# Shaping a nanobody against Elongin-B

The surface of Elongin-B that this nanobody covers is a stretch of beta sheet, with a helix along one side and loops along the other. It offers aromatic and aliphatic side chains among polar and charged ones.

The target sequence: MDVFLMIRRQKTTIFTDAKENTTVAELKRMIEGILKVQPVDQRLYNQDNDVMEDDSTLQDYGVTVSTAKAQAPAQLGLTFRNEVGDFETLDMTPYSAPPDLPEVMKNQEASNGQEQVA

The starting nanobody: QVQLVESGGGVVQPGRSLRLSCAASGSNFRIAAAGWYRQAPGKQRELVASIYYDIGRTNYADSVKGRFTISRDNSKNTMYLQMNSLKPEDTAVYYCYAMASDDSGDPWPDFYAYWGQGTQVTVSS

Predicted structure:
Amino acid sequence: MDVFLMIRRQKTTIFTDAKENTTVAELKRMIEGILKVQPVDQRLYNQDNDVMEDDSTLQDYGVTVSTAKAQAPAQLGLTFRNEVGDFETLDMTPYSAPPDLPEVMKNQEASNGQEQVA
Amino acid sequence: QVQLVESGGGVVQPGRSLRLSCAASGSNFRIAAAGWYRQAPGKQRELVASIYYDIGRTNYADSVKGRFTISRDNSKNTMYLQMNSLKPEDTAVYYCYAMASDDSGDPWPDFYAYWGQGTQVTVSS
């Protein structure tokens, strides 16, 4: 069950995927591999700007296969610990809605009524 | 604006290969993620493959793992789907998508999904 993510910090935007049951700790380890910052120095935020706890899953924060699609991913905020040991202020612009799907795809999806995002 | 144009579709026998291309054009844009959906008649669309440009990772639907390979050529702003060992079940219209932003230096650029018009792949026994 794949969920699709847009992880944003300052000038950095990372698109990737995970599972609904991926823990926040596991996601921080993936980010460490990309950005070279240890998980203890990372803070993740969900779309409502709640701090995401290490032992919780993405699903616990509303990131599901129905809400986090490849063309409309879940936006997560990311901050790092600064030089004095405090976390930086979250500086994240709200995610904009994607353009509509091609008309042929809309018609077939609209017939089942569940996947169209406009 | 970004425009995506698919090519490489056609009719092939089972077991054969096709390579789809998705060429992006426009001015002052950056693609951060892209991929392919497909939709067979009377079925819901399904994600086939994704590629994440900044991290270099790929994702595949279980039904195509080991047979399909997504790749890109940044110098041509073109993404590819190599489809090997094609089966009748792979018959569909294939649509590429890209998550792209204006390459303006904005520290918080908006990303939008862009879509191609689709290319038909038919695998007939």

Every structure and every change in binding described here is computed, not measured. Residues are numbered sequentially along each chain, not by an antibody scheme. Each step makes replacements in the binder, starting from the best design so far.

## Step 1: D54Y/M99W/A113H

In the binder, Asp54 of CDR2 grazes target Thr13, Met99 of CDR3 rests on target Phe15 and Gln71, and Ala113 skims target Gln71, Pro98 and Pro99. With all three made aromatic, would you expect a stronger or weaker binder?

Far weaker, by prediction, so we keep the starting design. No reliable pose emerges. The added bulk may crowd the interface, but we cannot blame any one replacement.

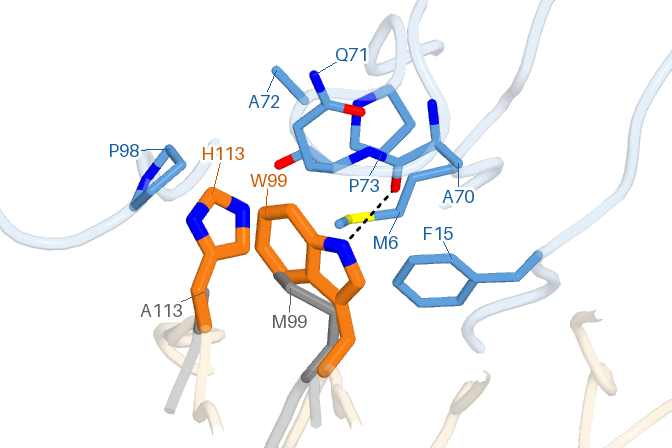
M99W and A113H near target Phe15, Gln71 and Pro98, with old side chains gray, new ones orange and target residues blue. Here and below, any dashes link polar atoms that lie close in one sampled model; the discussion ignores those that don't recur across predictions.

## Step 2: A33L

The binder's Ala33, in CDR1, sets its methyl group against target Phe15. Should a leucine here bind worse?

Yes, it is predicted to bind far worse, and alanine stays. The variant cannot be placed with confidence. Alanine probably fills the available space already, so a longer side chain would push the surfaces apart.

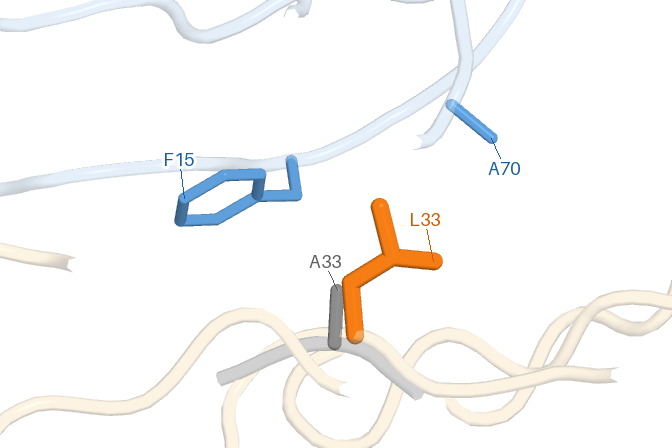
A33L beside target Phe15 and Ala70.

## Step 3: A113F

The binder's Ala113, in CDR3, only brushes target Gln71, Pro98 and Pro99. Is there any binding penalty for phenylalanine?

Yes, a large predicted penalty, and we discard the variant. No convincing complex forms, perhaps because a rigid ring does not fit here with CDR3 in its present arrangement.

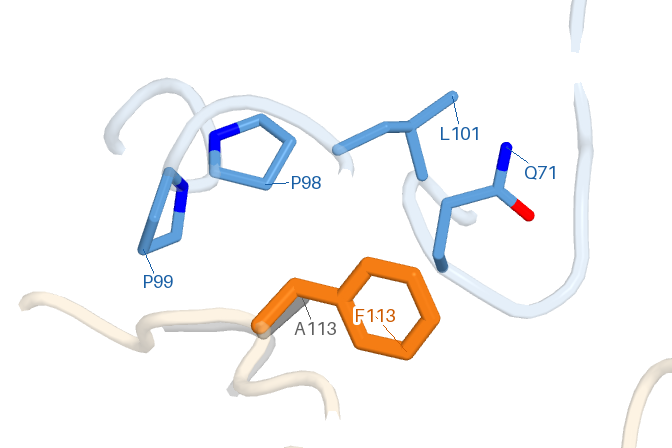
A113F laid onto the earlier design's pose, near target Gln71, Pro98, Pro99 and Leu101.

## Step 4: R57F

Arg57, in the binder's CDR2, makes glancing contact with Met30 on the target's helix. Does a phenylalanine variant bind more tightly?

No, predicted binding is weaker, so arginine stays. The new ring lies against target Ile34, but the binder adopts a different pose. That hydrophobic contact apparently does not repay the rearrangement.

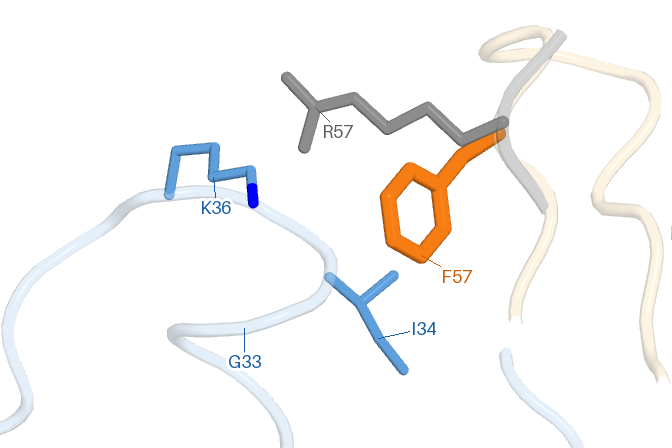
R57F near target Gly33, Ile34 and Lys36, with the old binder laid onto the new pose.

## Step 5: Y52Q

The binder's Tyr52, in CDR2, lies along the target strand carrying Phe15, Thr16 and Asp17, and hydrogen bonds to Asp17. Would glutamine make a stronger or weaker binder?

Weaker, in the prediction, and we leave it behind. Its pose is uncertain. Glutamine can still form hydrogen bonds, so the likely loss is the broad, flat face of the ring.

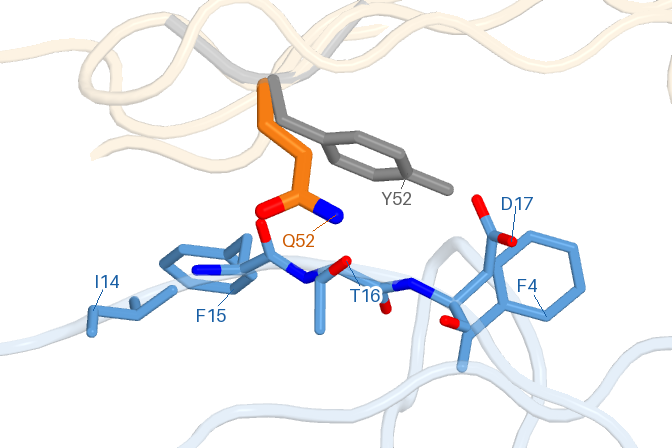
Y52Q laid onto the earlier design's pose, beside target Phe15, Thr16 and Asp17.

## Step 6: Y52K

Now lysine replaces the same Tyr52, which covers target Phe15, Thr16 and the acidic Asp17. Should this variant bind worse than the best design so far?

Yes, far worse by prediction, and it is dropped. No dependable pose is found. Lysine could in principle pair with an aspartate, but charge seems a poor substitute for aromatic packing here.

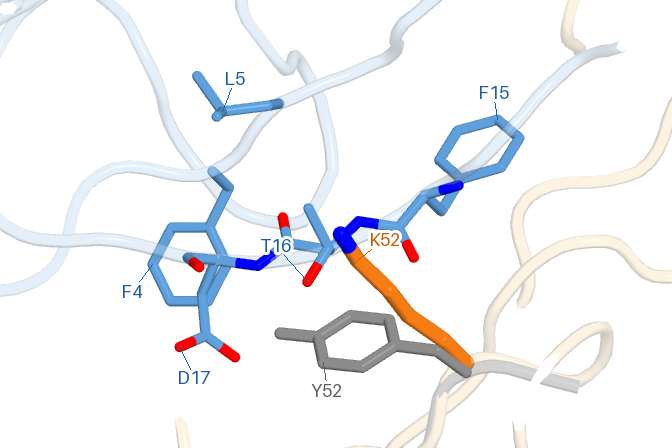
Y52K laid onto the earlier design's pose, beside target Phe4, Phe15 and Asp17.

## Step 7: Y52F

Phenylalanine keeps the ring of the binder's Tyr52 and removes the hydroxyl. Given tyrosine's hydrogen bond to target Asp17, is there any penalty?

None; the prediction shows a bonus, and we carry Y52F forward. The pose shifts, and Phe52 reaches target Phe4 while still covering Phe15, Thr16 and Asp17. Binder Ile55 gains contact with target Thr16, and binder Asn59 with target Phe4. Together with glutamine and lysine, this suggests that the ring matters most, and that shedding the hydroxyl lets CDR2 settle more snugly.

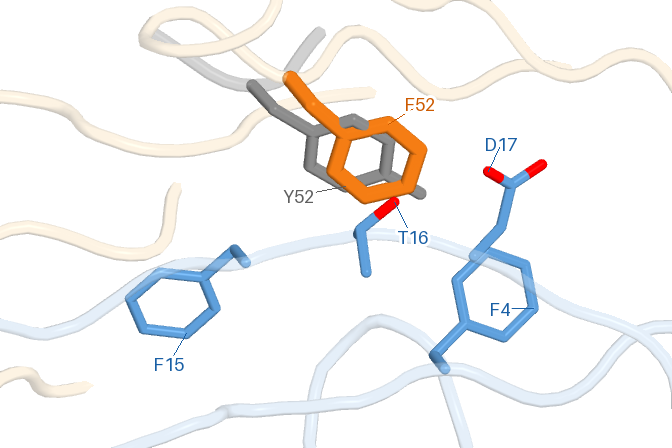
Y52F among target Phe4, Phe15, Thr16 and Asp17.

## Step 8: M99W/W108R/A113L

In the binder's CDR3, Met99 contacts target Phe15 and Gln71, Trp108 lies against target Gln10, Lys11 and Thr93, and Ala113 now meets target Gln71. Do tryptophan, arginine and leucine, respectively, give tighter binding?

Yes, predicted binding is tighter, and all three are carried forward. Trp99 keeps methionine's partners, adds target Met6 and Pro73, and hydrogen bonds to the backbone of target Ala70. Arg108 touches target Lys11 and forms a salt bridge with Asp91, while Leu113 stays on target Gln71. The pose shifts, and binder Pro109 loses its backbone hydrogen bond to target Arg8.

Fuller packing and the charge pair may both help, though we cannot divide the credit. M99W also appears in step 1, so that loss evidently depends on the residues accompanying it.

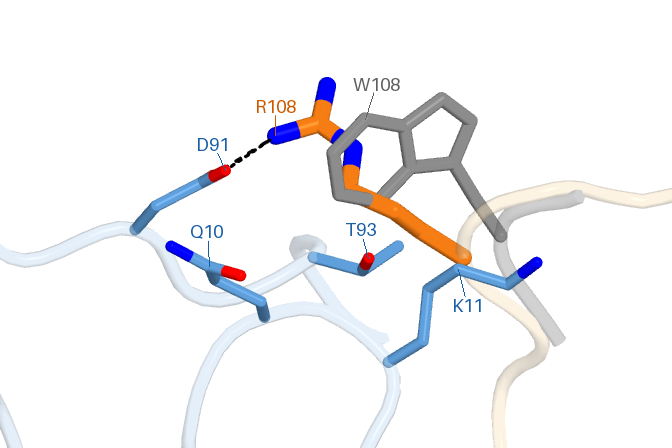
W108R near target Gln10, Lys11, Asp91 and Thr93.

## Step 9: I55V/R57P/F111G

Binder Ile55 touches target Thr16, Met30 and Ile34, binder Arg57 now forms a salt bridge with target Asp17, and binder Phe111 covers target Thr13 and Phe15. Would valine, proline and glycine make the binder stronger or weaker?

Far weaker, as modelled, and none is kept. There is no trustworthy pose. Removing packing surface and a charge pair while altering backbone flexibility is plausibly too much at once.

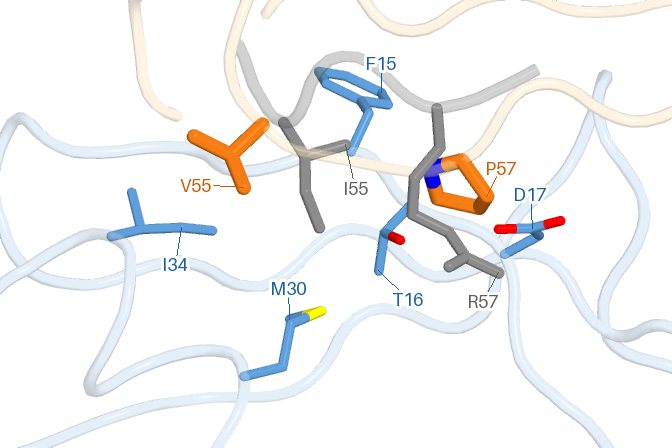
I55V and R57P laid onto the earlier design's pose, near target Thr16, Asp17, Met30 and Ile34.

## Step 10: P109E

Pro109, in the binder's CDR3, now has no lasting contact with the target. Should glutamate bind worse?

No, about the same by prediction, and we keep proline. Glu109 restores the backbone hydrogen bond to target Arg8, which suggests that this bond adds little on balance.

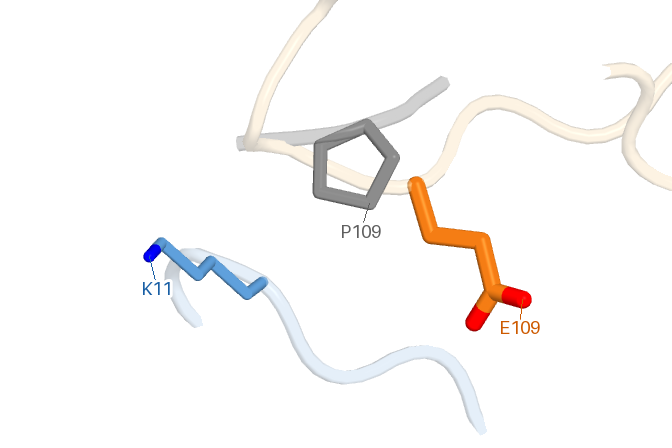
P109E near target Lys11.

## Step 11: I55F/P107V/L113F

The binder's Ile55 sits against target Thr16, Met30 and Ile34, its Pro107 grazes target Lys11, and its Leu113 leans on target Gln71. Is there a penalty for two new rings and a valine?

None is predicted, and no bonus either, so the best design so far stands. Phe55 adds target Ile14, Val107 has no steady partner, and Phe113 stays on target Gln71. Binder Arg57 gains target Met30, while binder Asn59 loses target Phe4. Phenylalanine at 113, so costly in step 3, is tolerated here, perhaps because the pose and surrounding residues have changed.

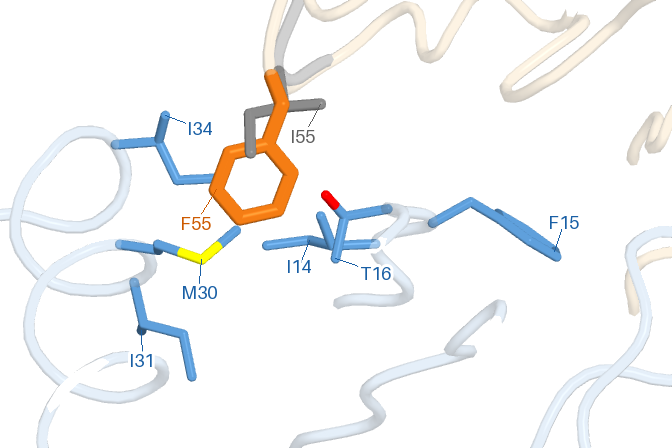
I55F among target Ile14, Thr16, Met30 and Ile34.

## Step 12: S104T

Ser104, in the binder's CDR3, makes no consistent contact with the target. Does threonine tighten binding?

No, predicted binding is essentially unchanged, and serine stays. The pose shifts, but Thr104 finds no partner either, so its extra methyl presumably has nothing to act on.

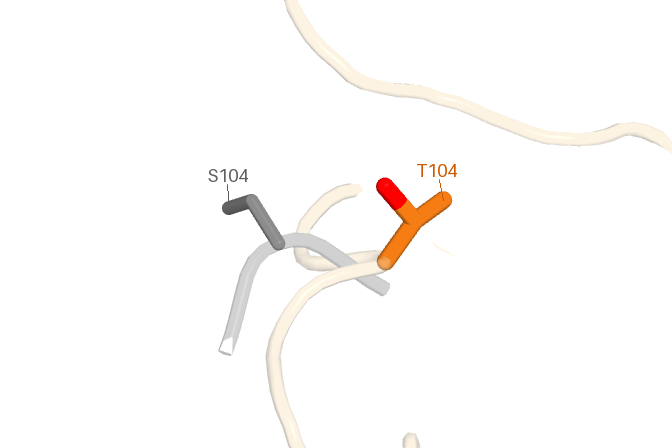
S104T with the old binder laid onto the new pose and no target residue close enough to draw.

## Step 13: D106G

The binder's Asp106 likewise has no steady hold on the target. Would you call a glycine variant stronger or weaker?

Neither; the prediction is comparable, so aspartate remains. Gly106 is also unengaged, although the pose shifts and the binder's framework Arg45 meets target Leu101. This side chain seems to contribute little.

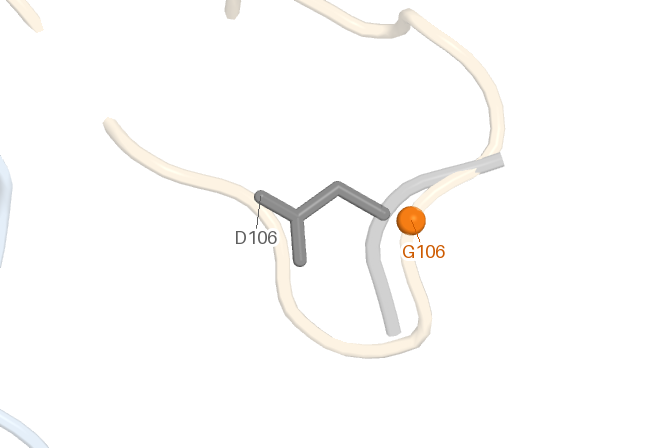
D106G, with no target residue close enough to draw.

## Step 14: A32P/Y97I/Y114R

Binder Ala32 rests on target Phe15, while binder Tyr97 and Tyr114 lightly touch target Ala70 and Pro99, respectively. Should proline, isoleucine and arginine in their places bind worse?

Yes, the computed result is far worse, and we set it aside. No clear pose emerges. Proline may distort CDR1 beside target Phe15, or the tyrosines may support the binder's own shape; this step cannot separate those possibilities.

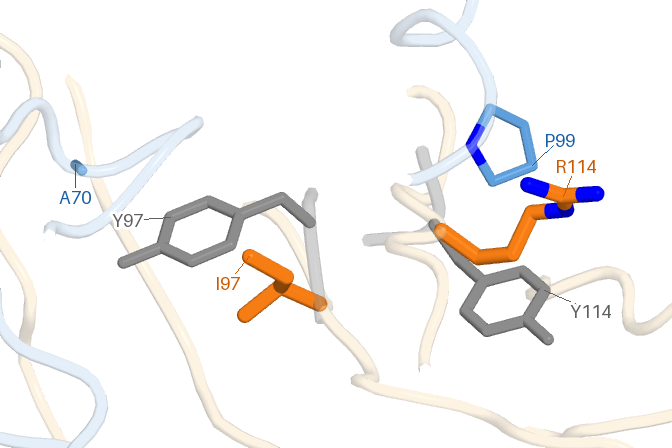
Y114R and Y97I with target Ala70 and Pro99.

## Step 15: D106N/F111L/L113N

In the binder, Asp106 has no regular partner, Phe111 covers target Thr13 and Phe15, and Leu113 contacts target Gln71. Is there any penalty for leucine at 111 with asparagine at the other two?

Yes, a large one is predicted, so nothing is kept. Leu111 retains the same partners, but the pose shifts, Asn113 moves to target Pro98, and binder Arg108 loses its salt bridge with target Asp91. Since position 106 tolerates glycine, the lost ring at 111 or the polar group at 113 is the likelier cause.

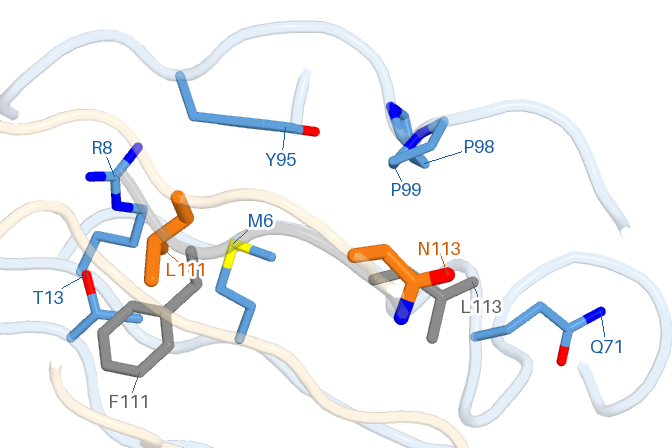
F111L and L113N near target Thr13, Gln71 and Pro98.

## Step 16: N59S/P107L/Y112W

Binder Asn59 hydrogen bonds to target Asp2 and Asp17 and lies against Phe4 and Asp17. Binder Pro107 skims target Lys11, and binder Tyr112 rests on target Pro99. Do serine, leucine and tryptophan bind more tightly?

No, modelled binding is essentially unchanged, and we do not adopt them. Trp112 spreads over target Pro94 and Ser96 through Pro99, hydrogen bonding to Ser96. Ser59 keeps only the bond to target Asp2, and Leu107 still hardly reaches target Lys11. Gains and losses may cancel, or neither may matter much.

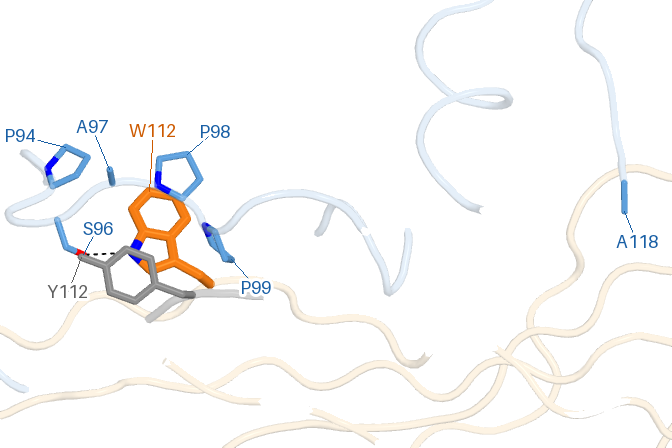
Y112W beside target Pro94, Ser96, Ala97, Pro98 and Pro99.

## Step 17: R57L/Y97R/Y112F

The binder's Arg57 pairs with target Asp17, its Tyr97 brushes target Ala70, and its Tyr112 lies on target Pro99. Would leucine, arginine and phenylalanine give a stronger or weaker binder?

Far weaker, the prediction says, and we discard it. The pose cannot be established. Losing the salt bridge or burying a charge at 97 could be responsible. Both steps that replace Tyr97 fare badly, though neither isolates it.

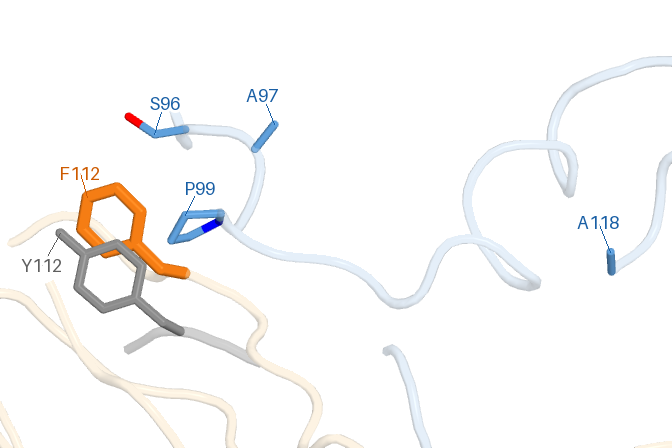
Y112F near target Ser96, Ala97 and Pro99.

## Step 18: N59S/P107L/L113I

Binder Asn59 bonds to target Asp2 and Asp17 and touches Phe4, binder Pro107 grazes target Lys11, and binder Leu113 meets target Gln71. Should serine, leucine and isoleucine bind worse?

No, they are expected to bind about the same, and the best design so far stays. Ser59 bonds to target Asp2 and touches Asp17, Leu107 remains marginal, and Ile113 keeps target Gln71. N59S/P107L is thus tolerated without Trp112, suggesting that asparagine's extra contacts are dispensable.

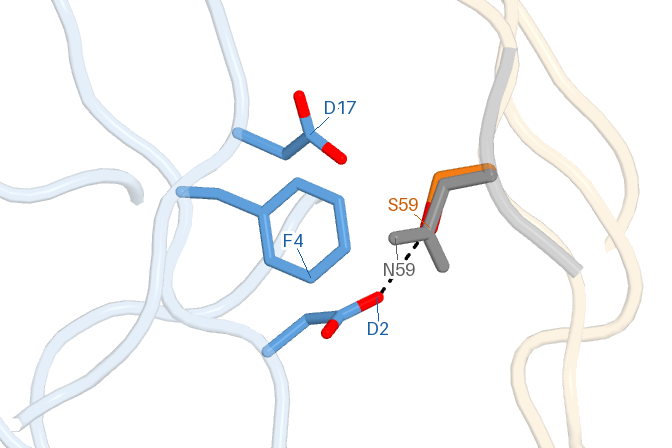
N59S beside target Asp2, Phe4 and Asp17.

## What does this target want from a binder?

The best design overall carries Y52F/M99W/W108R/A113L. It is predicted to bind far better than the start, with a confidently modelled interface.

Its sequence: QVQLVESGGGVVQPGRSLRLSCAASGSNFRIAAAGWYRQAPGKQRELVASIFYDIGRTNYADSVKGRFTISRDNSKNTMYLQMNSLKPEDTAVYYCYAWASDDSGDPRPDFYLYWGQGTQVTVSS

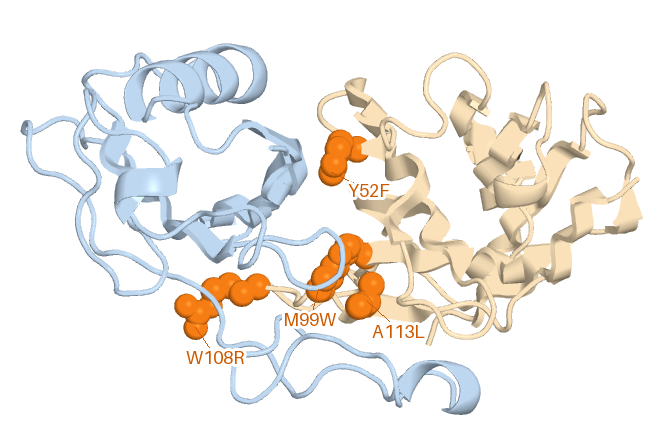
The whole final complex, with the target pale blue, the binder pale orange and side chains that differ from the start as orange spheres.

The predictions favor a close hydrophobic fit around target Phe15, built from binder Ala32, Ala33, Phe52, Trp99 and Phe111. The clearest lessons come from single replacements: keep position 33 small, and give 52 a plain aromatic ring, avoiding glutamine or lysine.

As a group, they also favor tryptophan at 99, arginine at 108 facing target Asp91, and a hydrophobic side chain at 113 against target Gln71. Arginine at 57, paired with target Asp17, is worth retaining, since every variant without it fares worse.

Combinations that strip the rings from binder Phe111 or Tyr97, or put proline at 32 or 57, are disfavored, although the individual causes remain uncertain. Binder positions 59, 104, 106, 107 and 109 can accept change without predicted benefit, and extra contacts at the rim do not by themselves promise tighter binding.